# Nanobody mutations against a bacterial hypoxanthine phosphoribosyltransferase

The target was a bacterial hypoxanthine phosphoribosyltransferase, an enzyme of purine salvage. The site spanned helices, a strand and neighbouring loops, mixing charged and hydrophobic side chains.

Target sequence: MTGFDFATEVISAEDLASRVAELGAAISEDYRGRDPVFVVVLKGSFPFAADLVRHVDFPAEVDFMLLNRFGEGGRVGIAMDLSVPVFDRDVIIVEDVIDTGLTLKVLLRMMRDRGAASVATVALFDKIRRRIADVAIDYRGFEVGDEYLVGYGLDWKGLYRNLPSVWAFLDHDAFVHDPGILADALWG

Starting nanobody: QVQLQESGGGLEQAGDSLRLSCAASGLTIRFYVMGWFRQAPGKEREFVAYISAGDGSTYYTNSVKGRFTISRDNAKNTVYLQMNSLKPEDTAVYYCARDYVSRRLESEENYGYWGQGTQVTVSS

This is the structural model for those sequences.
Amino acid sequence: MTGFDFATEVISAEDLASRVAELGAAISEDYRGRDPVFVVVLKGSFPFAADLVRHVDFPAEVDFMLLNRFGEGGRVGIAMDLSVPVFDRDVIIVEDVIDTGLTLKVLLRMMRDRGAASVATVALFDKIRRRIADVAIDYRGFEVGDEYLVGYGLDWKGLYRNLPSVWAFLDHDAFVHDPGILADALWG
Amino acid sequence: QVQLQESGGGLEQAGDSLRLSCAASGLTIRFYVMGWFRQAPGKEREFVAYISAGDGSTYYTNSVKGRFTISRDNAKNTVYLQMNSLKPEDTAVYYCARDYVSRRLESEENYGYWGQGTQVTVSS
């Protein structure tokens, strides 16, 4: 069964693995000999990043960043910063979802201000209809609409990050009322 | 088995219309950029059109703009190319493709899955 009245599987684990391999191969081709740093933006990117970097066919340097977002004004703070300098490095930002692009715009400026030689972005999901900031995604996994997605790192109220596939909400109010509704159906 | 299968090609007169279909099986097109390319006899394969998944925006090579329309039906897992006002210069094998890399969607190296092609011949 791939669906319920309230949610449906939209990207299988097999389709995820296939697309992530394609992204890794493309990055490998473009960056061979350049020694890039993958900057993984936690938390949602962790399964994507783990799979992606294992498709890069040269020694890869991987580091992590965890951001705090303050509600109004789009203010972004750093809860956990990089452990390696990015000065004069080729940086690849790894994101799970780019929607408005506002956080990505801040990240791009931050890497540039730290003296990165170049900055590119790989994003598993591009919510292009929600875009506000004028930012580019250099490696795009899937172009998605406005549906709310969970699984493969994506969460609702901290749940579902460990699903091996990606599910879309069909009844958002059901999840507001009962955040665990899909977990009960899948693991119950 | 992953397949893209083009259909709808044939022999047409200049000025006529033709609709090509590209049905996907073993893979979804819903979340991918889809493109059409063509190869005339003795020439390299060239870009015709692509359609985005998220916002449905389209892009066309200059020689077909205004005459050809790309569209998609995600429920049928199918991409279409409506070809109006056909010219003898449109004679080619037409290929459907699914994106591989997001950059330079006019370049064939950025597509990872290809159909076998369908012949379109336009006589004057």

Residues are numbered sequentially along each chain, without an antibody numbering scheme. The starting nanobody's CDR1 lay against target Val10, Ile11 and Phe142, its CDR2 near Ile128, Arg129 and Glu143, and its CDR3 along the helix bearing Arg19 and Glu22. All structures and binding changes were computed, and none was confirmed by measurement. Each mutant was built on the running best and compared with it.

## 1. Asp99Glu

Applied to the starting nanobody, Asp99Glu in CDR3 was predicted to benefit binding. The aspartate had formed a salt bridge with target Arg19, whereas the glutamate paired with Arg140. Binder Ser102 also gained a hydrogen bond to the backbone of target Ile137. The extra methylene presumably let the same negative charge reach a better-placed partner. This mutant became the running best.

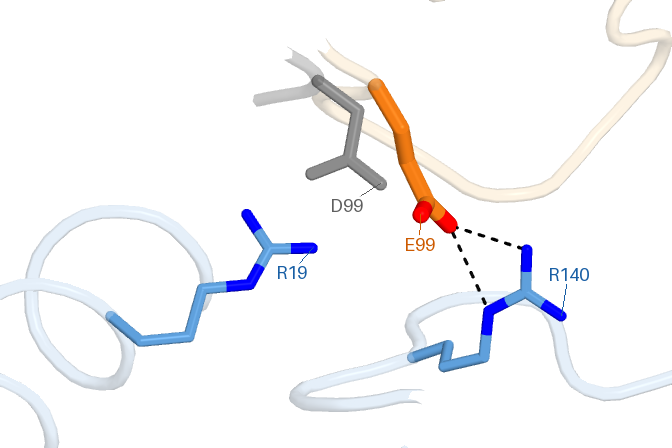
Asp99Glu with target Arg19 and Arg140; close-ups show the old side chain in gray, the new one in orange and target residues in blue. Dashes in these pictures mark polar contacts in a single prediction; a bond that most other predictions lack is treated as absent in the text.

## 2. Gly112Ile

When introduced into CDR3, Gly112Ile improved predicted binding. Neither residue made steady contact with the target. Elsewhere, binder Arg30 regained a salt bridge with target Glu147, while Ser102 lost its new hydrogen bond and binder Tyr113 lost contact with target Glu22. These shifts did not clearly explain the gain, though replacing a flexible glycine may have steadied the loop. The mutation was kept.

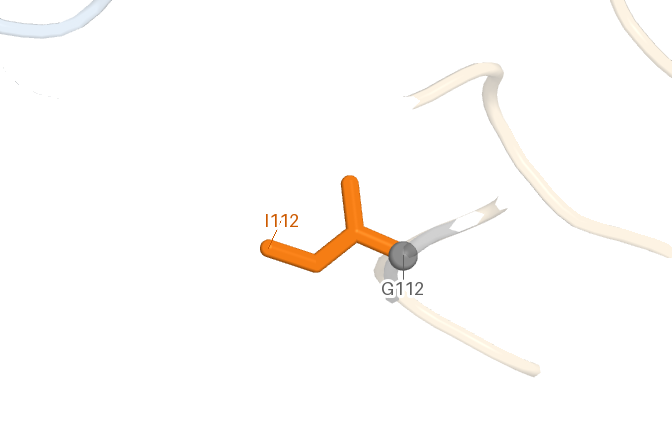
Gly112Ile, with no target residue close enough to be drawn.

## 3. Arg103Tyr

Per the model, Arg103Tyr in CDR3 probably impaired recognition of the target. The arginine had formed a salt bridge with target Asp30, while the neutral tyrosine found no steady partner. The bridge from binder Arg30 to target Glu147 also disappeared. Losing these charge pairs was a plausible cause, and Arg103 stayed.

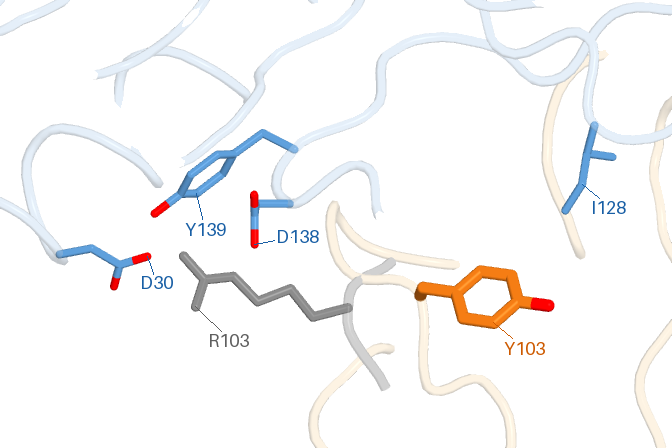
Arg103Tyr with target Asp30, Ile128, Asp138 and Tyr139.

## 4. Phe31Lys

Phe31Lys in CDR1 was predicted to be strongly detrimental to binding. The phenylalanine had nestled against target Val10, Ile11, Phe142 and Val144, with its backbone hydrogen-bonded to that of Glu143. The lysine mutant could not be placed reliably on the target, so its contacts were unknown. A charged amine was probably a poor match for this hydrophobic patch. The mutation was dropped.

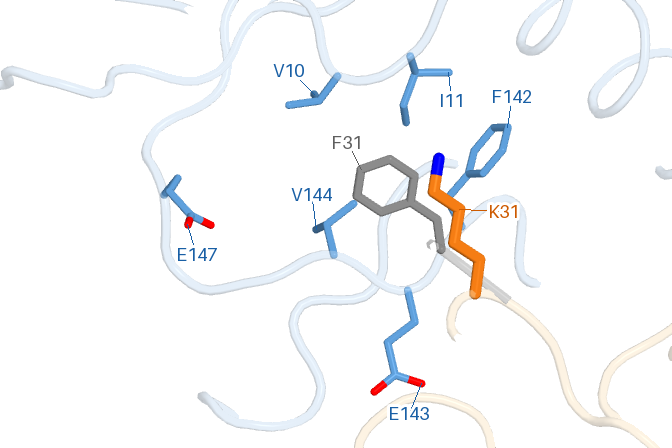
Phe31Lys with target Val10, Ile11, Phe142, Glu143, Val144 and Glu147.

## 5. Tyr100Arg

Introducing Tyr100Arg into CDR3 weakened predicted binding. The arginine preserved the tyrosine's hydrogen bonds to target Arg19 and the Ala26 backbone, still touched Ala26, and added salt bridges with Glu29 and Asp30. However, the packing against Glu22 was lost, as was that between binder Asp55 and target Arg129. Salt bridges exposed to water often contribute little, and these may not have repaid the loss of the ring. Tyr100 was retained.

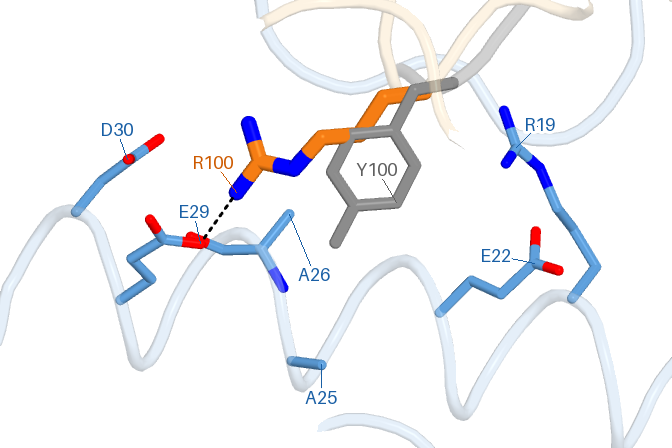
Tyr100Arg with target Arg19, Glu22, Ala25, Ala26, Glu29 and Asp30.

## 6. Tyr32Trp

According to the model, Tyr32Trp in CDR1 probably impaired recognition severely. Both rings rested against target Arg19 and Phe142, so the contacts did not explain the drop. The larger indole may have fitted the space poorly, or the tyrosine hydroxyl may have mattered. The running best was unchanged.

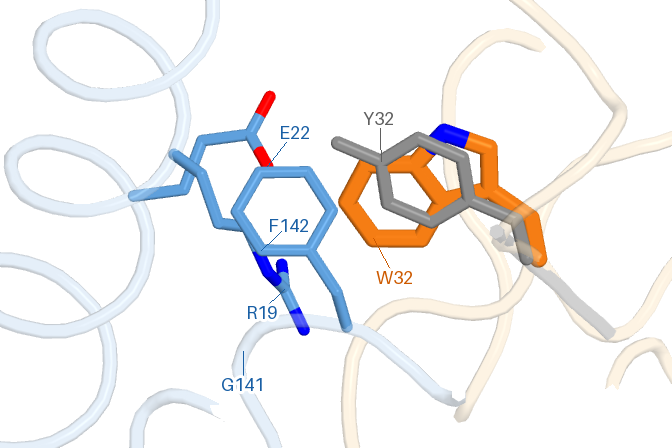
Tyr32Trp with target Arg19, Glu22, Gly141 and Phe142.

## 7. Arg98Asn

Applied to the running best, Arg98Asn in CDR3 was predicted to be highly detrimental to binding. The arginine had formed a salt bridge with target Glu22, despite lying near the like charge of Arg19. With asparagine, no dependable binding pose emerged. The short, neutral amide could not supply that bridge, whose value apparently outweighed any repulsion. Arg98 stayed.

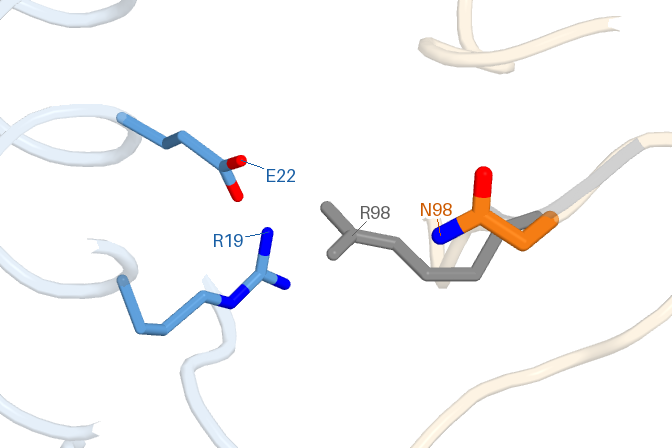
Arg98Asn laid onto the earlier design's pose, with target Arg19 and Glu22.

## 8. Ser52Tyr

When placed in CDR2, Ser52Tyr impaired predicted binding. The serine had only grazed target Glu143, while the tyrosine leaned against both Glu143 and Arg140. Binder Tyr100 also gained packing and a hydrogen bond with target Glu29. The added contacts left the loss unexplained, although a bulky ring might have crowded the neighbouring loops. It was not carried forward.

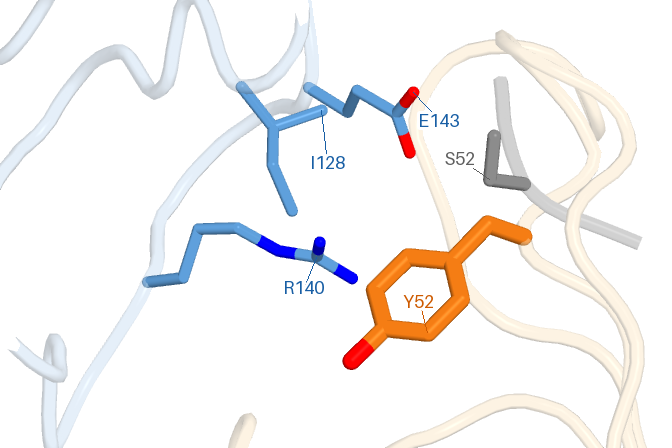
Ser52Tyr with target Ile128, Arg140 and Glu143.

## 9. Phe31Ile and Gly54Ala

Per the model, Phe31Ile in CDR1 and Gly54Ala in CDR2 together probably enhanced recognition. Ile31 touched target Asp15 and Phe142, giving up the phenylalanine's contacts with Val10, Ile11, Val144 and the Glu143 backbone. Ala54 traded the glycine's backbone hydrogen bond to target Glu143 for packing against Glu143 and Val144.

The surrounding interface shifted too. Binder Thr28 gained a hydrogen bond to target Asp15, and binder Arg30 exchanged its Glu147 bridge for a hydrogen bond to the Val10 backbone. Binder Asp55 paired with target Arg129 and escaped the like charge of Glu143, while binder Arg103 lost its bridge to Asp30. The loops seemed to have settled into a better fit, but neither mutation could be credited alone. Both entered the running best.

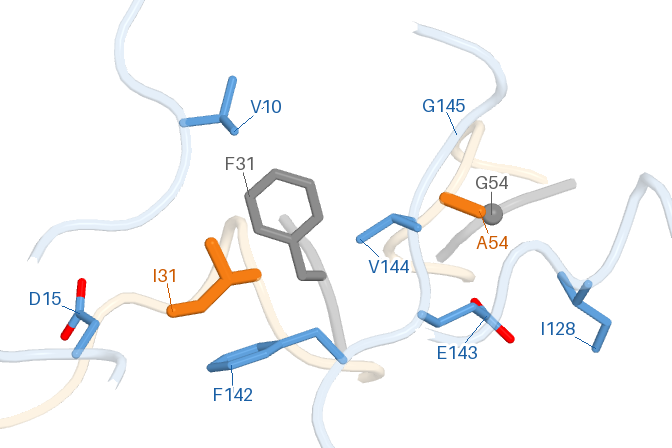
Phe31Ile and Gly54Ala with target Val10, Asp15, Ile128, Phe142, Glu143, Val144 and Gly145.

## 10. Ile31Leu

Ile31Leu in CDR1 was predicted to be beneficial for binding. Leucine kept the contacts with target Asp15 and Phe142 and also reached Ile11. It branches farther from the backbone than isoleucine, which probably let it cover more of the hydrophobic patch. This mutant became the running best.

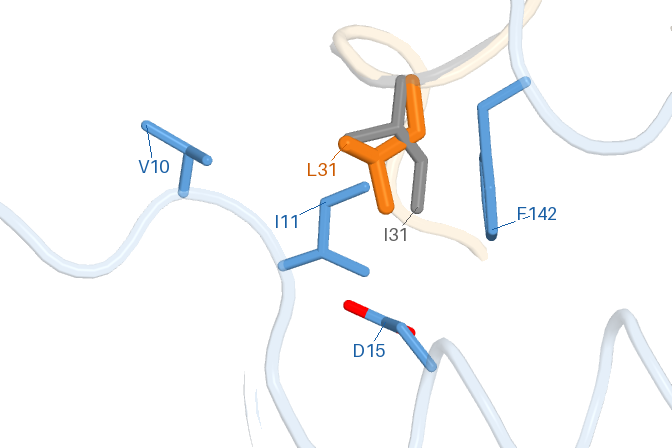
Ile31Leu with target Val10, Ile11, Asp15 and Phe142.

## 11. Ser57Tyr

When introduced into CDR2, Ser57Tyr had little effect on predicted binding. The serine's hydrogen bond to target Arg129 gave way to ring packing against the same residue, and the backbone of binder Ala54 gained a hydrogen bond to target Glu143. The exchange appeared roughly even, and Ser57 was retained.

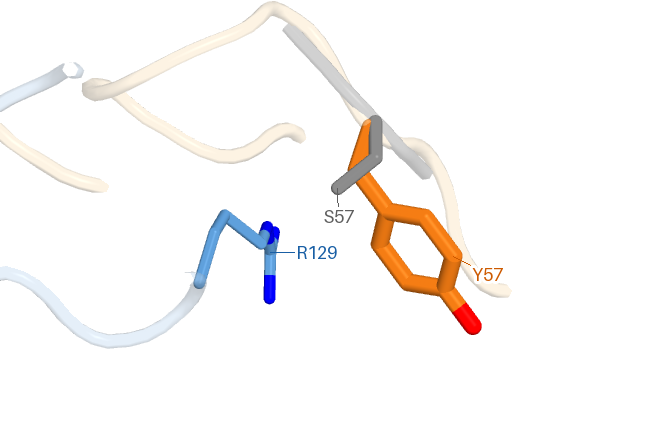
Ser57Tyr with target Arg129.

## 12. Glu99Gln

In the model, Glu99Gln in CDR3 probably caused a large loss of recognition. The glutamate's salt bridge with target Arg140 disappeared, and the glutamine only brushed Arg19 and Arg140. Binder Arg103 also switched its salt bridge from target Glu143 to Asp126. Because glutamine is nearly the same size as glutamate, the result suggested that the negative charge was what mattered. Glu99 stayed.

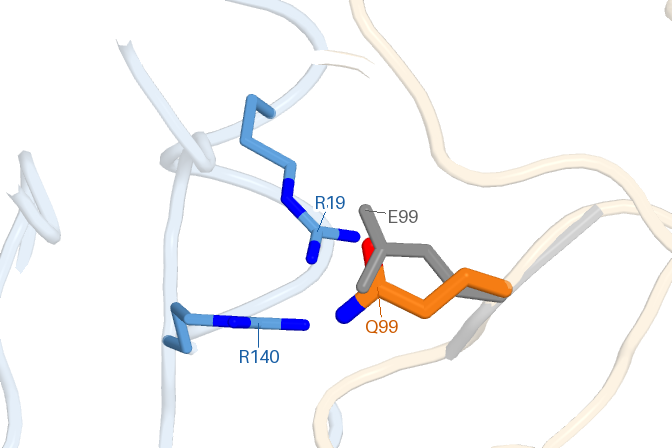
Glu99Gln with target Arg19 and Arg140.

## 13. Leu31Ile and Tyr32Lys

Applied together in CDR1, Leu31Ile and Tyr32Lys were predicted to be very detrimental to binding. Leu31 had touched target Ile11, Asp15 and Phe142, and Tyr32 had lain against Arg19 and Phe142, but the mutant's position on the target was uncertain. It differed from mutant 9, which had a defined pose, only by Lys32, so the lysine was the likely cause. It removed a ring and may have brought a positive charge beside Arg19. Neither mutation was kept.

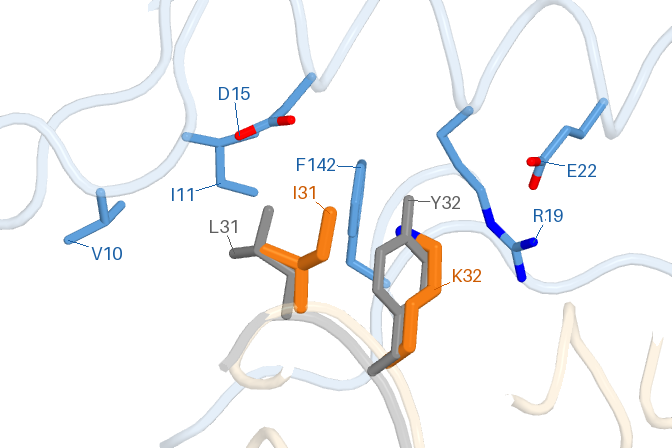
Leu31Ile and Tyr32Lys laid onto the earlier design's pose, with target Val10, Ile11, Asp15, Arg19, Glu22 and Phe142.

## 14. Arg30Phe

Introducing Arg30Phe into CDR1 sharply reduced predicted binding. The arginine had hydrogen-bonded to the backbone of target Val10, a residue the phenylalanine scarcely reached. The hydrogen bond from binder Ser57 to target Arg129 was lost as well. Despite the hydrophobic patch nearby, this position seemed to call for a long hydrogen-bond donor. Arg30 was retained.

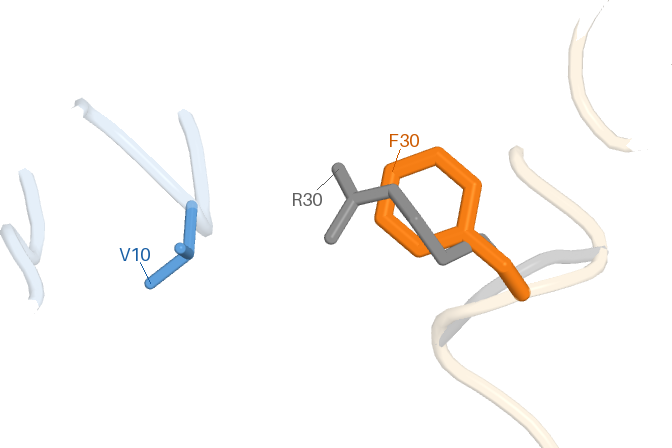
Arg30Phe with target Val10.

## 15. Ser52Pro

Per the model, Ser52Pro in CDR2 probably impaired recognition greatly. In the running best, the serine hydrogen-bonded to target Glu143, whereas proline made only glancing contact. Binder Ser57 lost its bond to target Arg129, and binder Arg103 its packing against Ile128. Proline lacks a hydroxyl and restricts the backbone, so it may have both removed a bond and distorted the loop. The mutation was dropped.

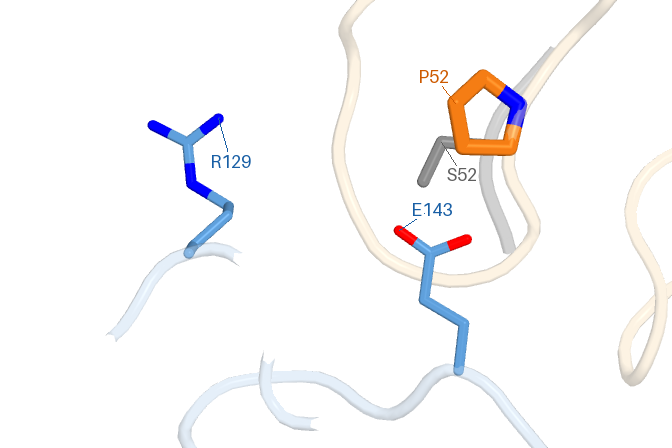
Ser52Pro with target Arg129 and Glu143.

## What the target wanted from a binder

The best design overall was mutant 10, carrying Phe31Leu, Gly54Ala, Asp99Glu and Gly112Ile relative to the start. It was predicted to bind far better than the starting nanobody, with a confidently modelled interface.

Final nanobody: QVQLQESGGGLEQAGDSLRLSCAASGLTIRLYVMGWFRQAPGKEREFVAYISAADGSTYYTNSVKGRFTISRDNAKNTVYLQMNSLKPEDTAVYYCAREYVSRRLESEENYIYWGQGTQVTVSS

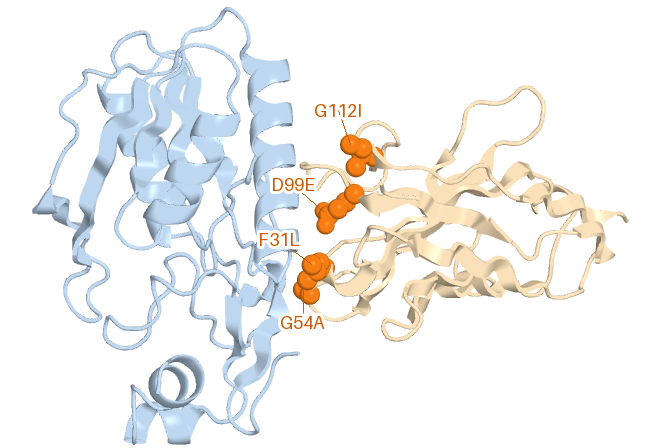
The final complex, with the target in pale blue, the binder in pale orange and side chains that differ from the start as orange spheres.

In CDR1, the predictions favored a hydrophobic residue at 31, with leucine the best tried, against target Ile11 and Phe142. They also favored Tyr32 against target Arg19 and Phe142, and Arg30 as a donor to the Val10 backbone.

In CDR2, they favored a small, polar Ser52 beside target Glu143. Ala54 was supported only in combination with the change at 31, and position 57 accepted serine or tyrosine beside target Arg129.

In CDR3, they favored complementary charges, with Arg98 facing target Glu22 and Glu99 facing target Arg140. Tyrosine was preferred at 100 along the helix, arginine at 103, and isoleucine at 112, although it made no steady contact.

The predictions argued against neutralizing 98, 99 or 103, placing lysine at 31 or 32, enlarging the ring at 32, or putting phenylalanine at 30 or tyrosine or proline at 52. Extra contacts alone, as with Arg100 and Tyr52, did not ensure better predicted binding.